Mutating a minibinder against DNA-invertase hin

The target was DNA-invertase hin, with this sequence: MATTWGYARTSTSDQLAGLADQIAKLKAAGCDDQSIYQEQVSSMKMEERVQFSKVLAKLTKGDVLVFTSLSRAARSMIHMMEIEAQVSKAGATIRILDLNCDTATPNGRLTFNLFASVATFEREQMLERQAIGIAAAKAEGKYKGRAPTAQAKSAKVLELAAKNLTKQEIADATGMGIASVYRILKAA

The starting minibinder had this sequence: MTELQQEALEIRREVFRRIEAKGLALTPEDLAREMKNSSEDLGLTGPSGFDLAFGLVAYMAEMAAAQ

Computed backbone of the complex, before any changes:
Amino acid sequence: MATTWGYARTSTSDQLAGLADQIAKLKAAGCDDQSIYQEQVSSMKMEERVQFSKVLAKLTKGDVLVFTSLSRAARSMIHMMEIEAQVSKAGATIRILDLNCDTATPNGRLTFNLFASVATFEREQMLERQAIGIAAAKAEGKYKGRAPTAQAKSAKVLELAAKNLTKQEIADATGMGIASVYRILKAA
Amino acid sequence: MTELQQEALEIRREVFRRIEAKGLALTPEDLAREMKNSSEDLGLTGPSGFDLAFGLVAYMAEMAAAQ
């Protein structure tokens, strides 16, 4: 017999009303009280989700795991794709209620395959930010008393652009000429 | 719909316009590259991965309705 499992999560802040709302939506989607797992855990500590681990361990072929939104399931699209792989390996499918997305359907499966592109984009952005952070740490730790390198200035420009500052705002914040900011952003 | 979701829809429209114009397959790598380039070219770098996923779901719904 296939089971429709539900998972609800709120942060460790005072958001218990949000948890009750998730549970109500999961019940309306077909989850029995005994098939809903819930916990209070921050998105930064998702690996410590005891109740989520329990529901994953119960999944068998034909089961469905239901979330109210992507942010309740995962901290990022990279993480969401990891969860989907685990659920799929158990022979189960995923429903995301606020997106009306169900991997048991051909359209939902295609949509989730396209989510891999978002996860790839996130990974590339994260790698760029890591490279900037490594360069800045090396400048601080290994070159004390030296002027920042061109790479350190380029890293700061890229960091500020990722935060949606305009080219003029970046120039003002870094003390660089706007042409130099433009050249750095064009080369990226 | 949030402002970031609206920006994600704009990015998505440009991505699929570029994919069609270039005759690219819908591979994760091609989509990710065009998504990055479109976001940067449009100056819309605020949307999260979840906002972009919303845009993809909206696109698929529009294409299904048009067929």

All structures and outcomes here were computed rather than measured, so every statement about binding is a prediction drawn from a modelled interface.

The first candidate was M35V, which, per the model, probably lowered affinity for the target a great deal. In the starting design, our initial template, M35 sat on the binder's second helix and lay against the target's V118 and F121. With valine there, the complex could not be modelled reliably. Valine is hydrophobic too, but much shorter, so it may have lacked the reach to fill that space.

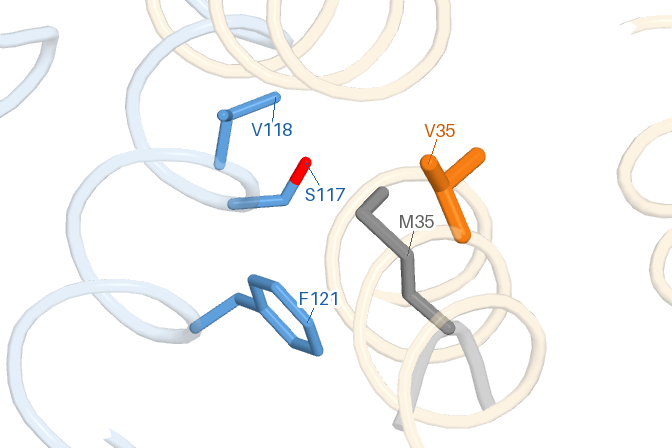
M35V laid onto the template's pose near the target's S117, V118 and F121, with the old side chain in gray, the new one in orange and target residues in blue. Here and below, any dashes link polar atoms that lie close in one sampled model; some don't hold up in repeat predictions, and the text doesn't count them.

K36H pushed predicted binding sharply downward. The binder's K36, next along the same helix, had done two jobs, resting against the target's F121 and forming a salt bridge with its E128. The histidine variant found no dependable placement. Histidine is shorter, stiffer and mostly uncharged at neutral pH, so it was probably a poor substitute for a flexible chain ending in a positive charge.

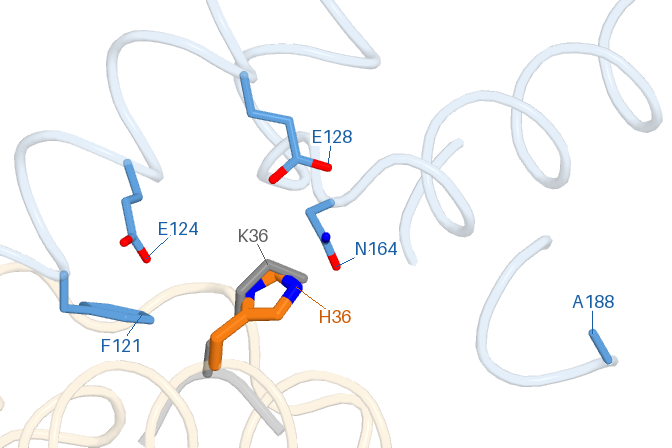
K36H, shown with target residues including F121, E124 and E128.

With L56E on the binder, modelled binding was far down against the template. L56, on the third helix, had nestled against the target's L114 and F115, and the model could not settle on a complex once it was replaced. The likely cost was burying a carboxylate among nonpolar side chains, where it would shed its water and get little in return.

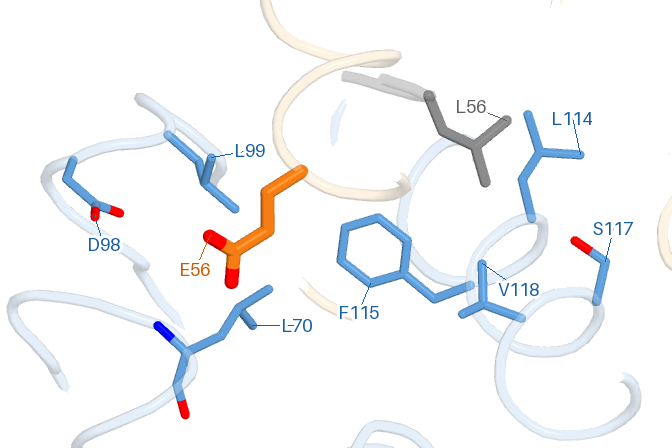
L56E laid onto the template's pose, with target residues including L114, F115 and V118.

Versus the template, the L52F variant was predicted to be much the weaker binder. L52 reached from the third helix to the target's V118 and F121, the same pair that the binder's M35 touched. The mutation kept the position hydrophobic, yet the binding mode became uncertain. I would infer that a broad, rigid ring did not fit a space that leucine already shared with its neighbours.

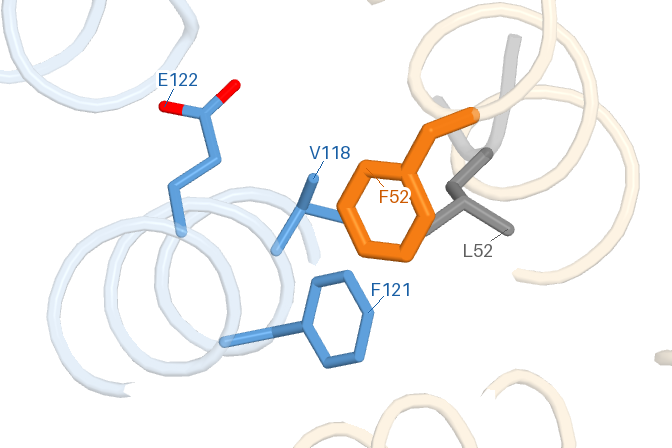
L52F laid onto the template's pose beside the target's V118, F121 and E122.

With F50N, binding was expected to fall well below that of the template. The binder's F50, near the start of the third helix, had spread its ring across the target's L70 and S71, the loop residues R75 and S76, and M77. No convincing complex emerged with asparagine. A small polar amide presumably could not cover the same surface.

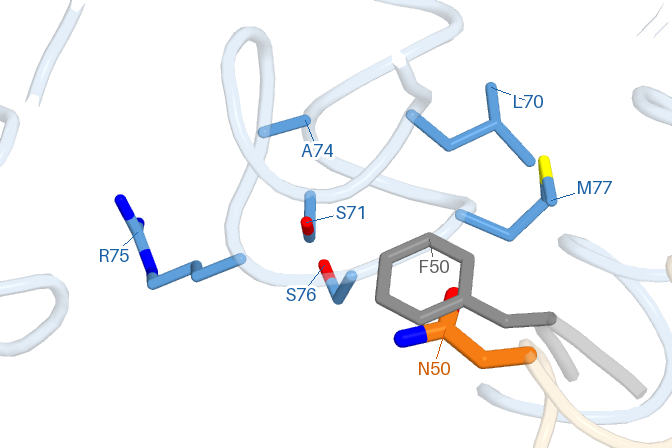
F50N, shown with the target's L70, S71, A74, R75, S76 and M77.

F50E was a large predicted loss for binding. Glutamate might in principle have paired with the target's R75, but the ring's contacts gave way to no trustworthy arrangement at all. Taken with the asparagine result, this suggested that the patch favoured a large nonpolar side chain, despite its serines and arginine.

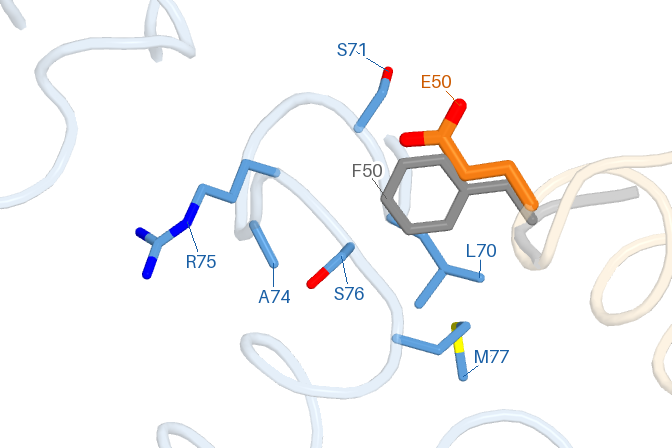
F50E laid onto the template's pose, with the target's L70, S71 and A74 through M77.

Per the model, M35I probably boosted affinity for the target. Isoleucine kept the contact that methionine had made with the target's F121 but gave up V118, and the binder's A32 also came away from the target's S117. Those changes did not explain the gain. Possibly isoleucine, less flexible than methionine and one carbon larger than valine, filled the space well while losing less freedom on binding. The M35I design became the template.

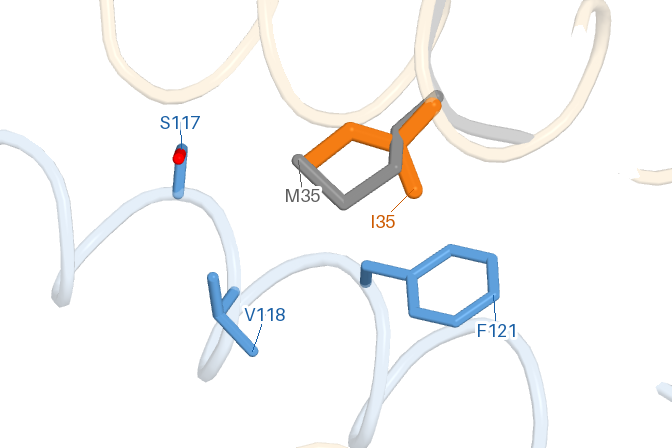
M35I, shown with the target's S117, V118 and F121.

F54K drove predicted binding steeply downward. F54, on the binder's third helix, had only grazed the target's L99, yet the lysine variant could not be placed with any certainty. So light a contact hardly accounted for the size of the effect. The ring may also have supported the binder's own fold, or a charge may have been unwelcome beside that leucine.

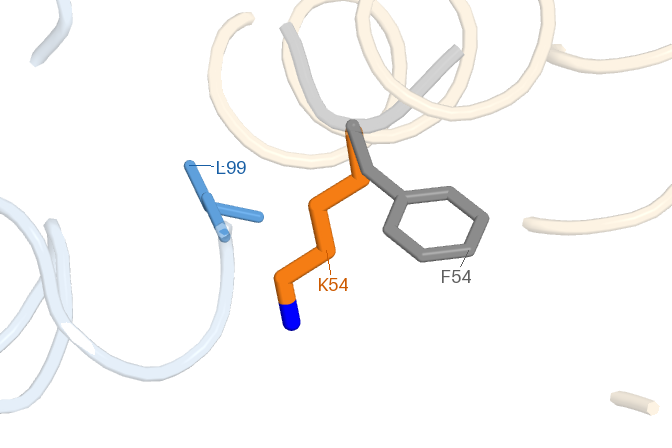
F54K, shown with the target's L99.

With M63Q on the binder, modelled binding was up against the template. Neither methionine nor glutamine at this position, near the binder's C-terminus, kept up any contact with the target, so the interface offered no explanation. Glutamine is polar and comfortable in helices, and any benefit was presumably indirect. It was carried forward, making the template M35I+M63Q.

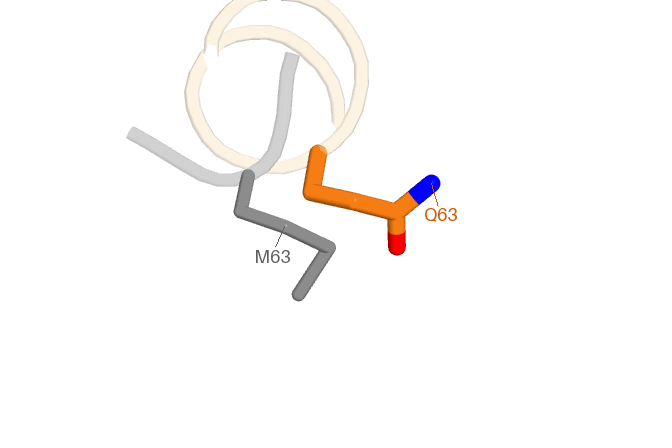
M63Q, with no target residue close enough to be drawn.

The A32R variant was predicted to bind far more weakly than the template. A32, on the binder's second helix, now sat against the target's T120 and F121. Arginine left the model without a credible pose, even with the target's acidic E124 nearby. An alanine in contact often marks a place where two helices approach closely, and there was probably no room for a long, charged side chain.

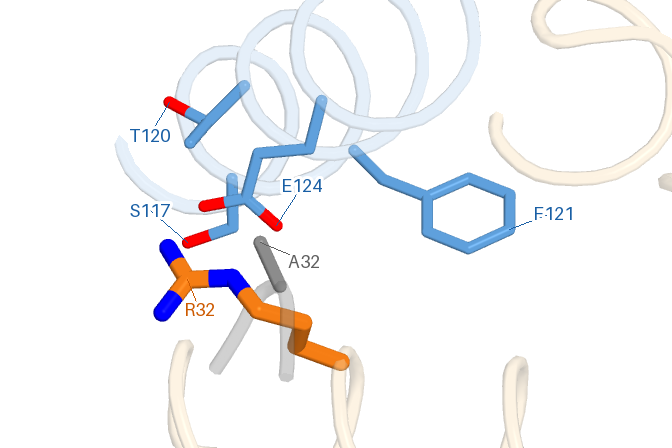
A32R, shown with the target's S117, T120, F121 and E124.

With L31F, binding was expected to decrease relative to the template. The binder's L31, also on the second helix, had leaned on the target's S117, and phenylalanine did the same. The complex held together, and the contacts did not reveal why it fared worse. The ring gained no new partner, and its extra bulk may have been awkward to accommodate.

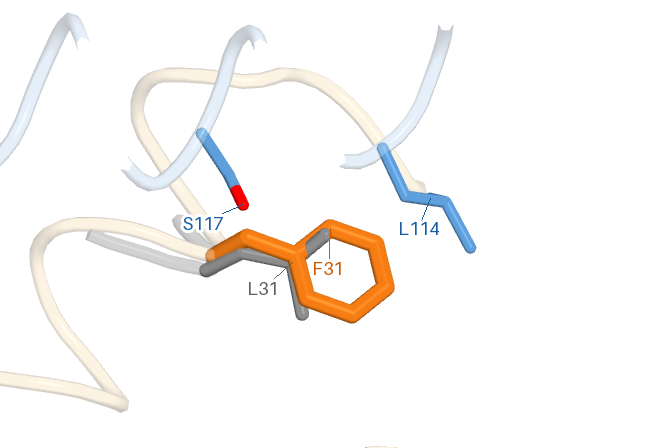
L31F, shown with the target's L114 and S117.

V57L was a heavy loss for predicted binding. V57 had fitted against the target's L99 and F115 from the binder's third helix, and with leucine no well-defined complex was found. The mutation added just one carbon, but it also moved the branch point outward. That pointed to a snug site where shape mattered as much as hydrophobicity.

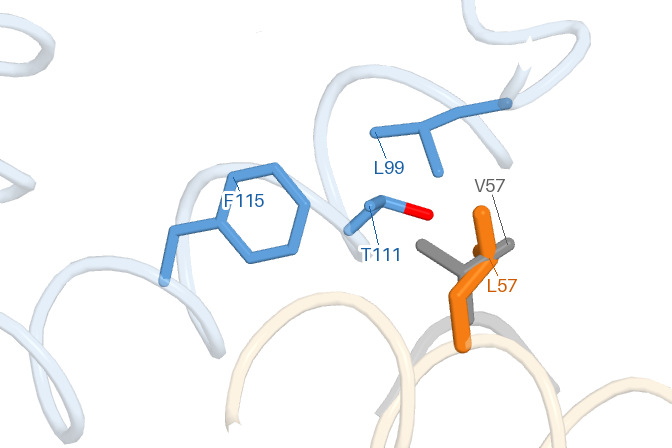
V57L, shown with the target's L99, T111 and F115.

According to the model, M60R probably cut affinity for the target severely. M60, about a turn further along that helix, had lain across the target's L110, T111 and L114. The arginine variant had no reliable docking position. Arginine offers a long aliphatic stem, but its charged tip would probably have found little compensation on this largely nonpolar surface.

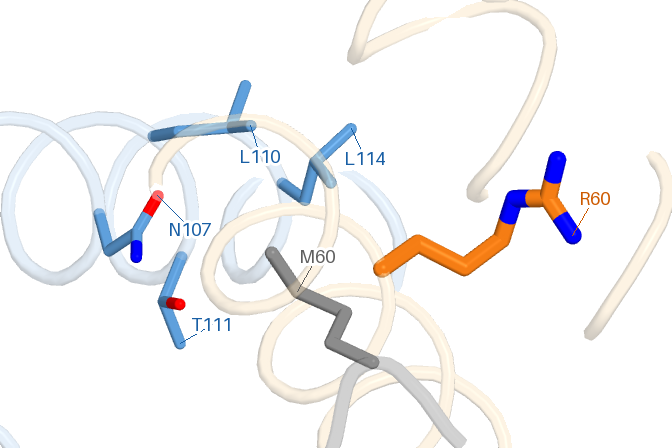
M60R laid onto the template's pose, with the target's N107, L110, T111 and L114.

K36E sent predicted binding a long way down. In this template the binder's K36 still rested on the target's F121, although the salt bridge seen at the start was not evident. With glutamate the pose became doubtful, perhaps because a negative charge now faced the target's E124 and E128. Both histidine and glutamate gave up lysine's length and positive charge, so I could not separate the two contributions.

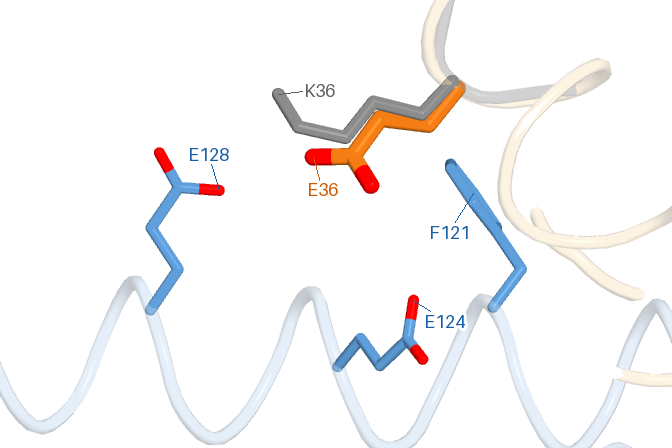
K36E laid onto the template's pose, with the target's F121, E124 and E128.

With G49P on the binder, modelled binding dropped far below the template. G49, at the start of the third helix, had only brushed the target's M77, V118 and E122. Proline pressed against E122, while the binder's L52 lost its contact with the target's V118. The rigid ring may have shifted the beginning of the helix, trading a useful hydrophobic contact for a poorer one.

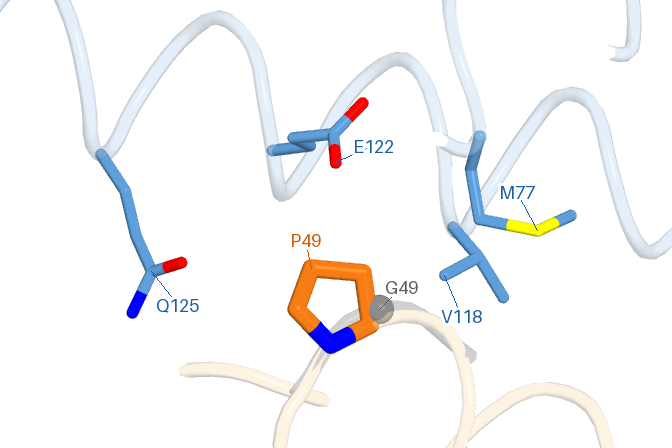
G49P, shown with the target's M77, V118, E122 and Q125.

Versus the template, the R12W variant was predicted to be the stronger binder. R12, on the binder's first helix, had made only glancing contact with the target's S117 and V118, whereas tryptophan settled properly against V118. A broad nonpolar ring plausibly suited that valine better than a charged arginine did, and it covered a residue that position 35 had stopped touching after M35I. The template became R12W+M35I+M63Q.

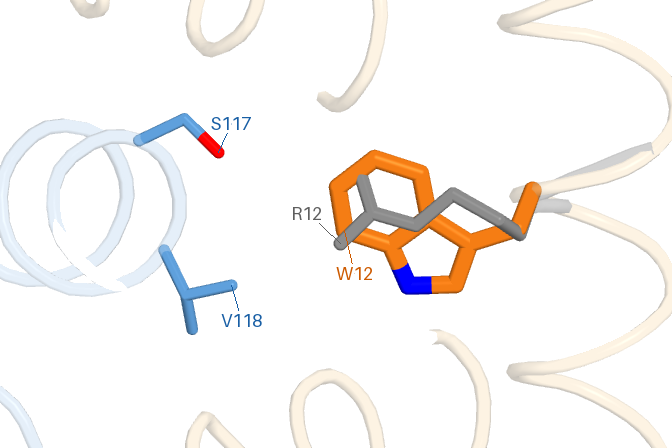
R12W, shown with the target's S117 and V118.

With G49S, binding was expected to stay about level with the template. Where glycine had skimmed the surface, serine made contact with the target's M77 and E122 and formed a hydrogen bond to E122. Meanwhile the binder's M60 lost touch with the target's T111. The changes may have cancelled, and an exposed hydrogen bond often earns little because it replaces one with water. The position seemed to tolerate a small, adaptable residue better than proline, but the mutation was not kept.

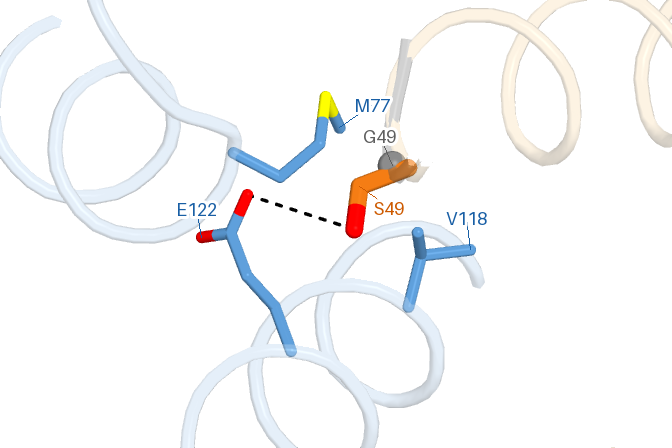
G49S, shown with the target's M77, V118 and E122.

The best design overall was R12W+M35I+M63Q, predicted to bind far better than the starting design, with a confidently modelled interface in which the binder's I35 also touched the target's S117 and K36 again paired with the target's E128.

Its sequence was: MTELQQEALEIWREVFRRIEAKGLALTPEDLAREIKNSSEDLGLTGPSGFDLAFGLVAYMAEQAAAQ

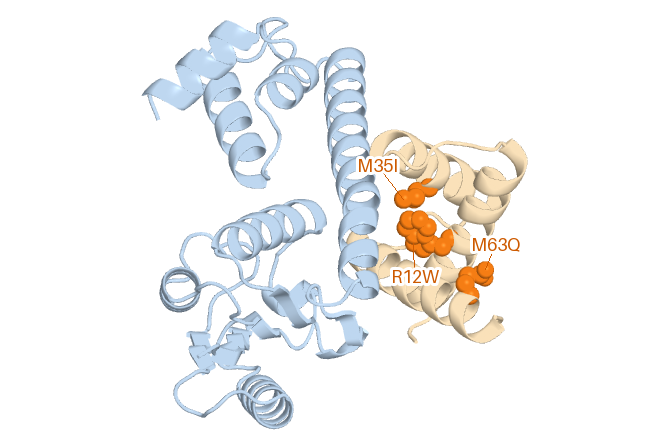
The whole final complex, with the target in pale blue, the binder in pale orange and the side chains that differ from the start as orange spheres.

For this target, the predictions favoured a closely fitted hydrophobic face along its helix from L110 to F121, extending to L99 and the patch around M77. On the binder's third helix, that meant an aromatic ring at position 50, leucines at 52 and 56, compact A53 and V57, phenylalanine at 54 and methionine at 60. On the second helix, it meant leucine at 31, a small alanine at 32, isoleucine at 35 against the target's F121, and a long, positive lysine at 36 within reach of the target's E128. The binder's P28, like A53, made contact but was never varied. Tryptophan at 12 was preferred for covering the target's V118, and glutamine at 63 was favoured without touching the target.

The predictions argued against polar or charged replacements at binder positions 50, 54, 56 and 60, and against extra bulk at 31, 32, 52 and 57. They also disfavoured shrinking 35 to valine, putting histidine or glutamate at 36, and placing proline at 49. A larger hydrophobic side chain was favoured where the existing residue made only loose contact with a nonpolar partner, while the already fitted positions mostly fared best left alone.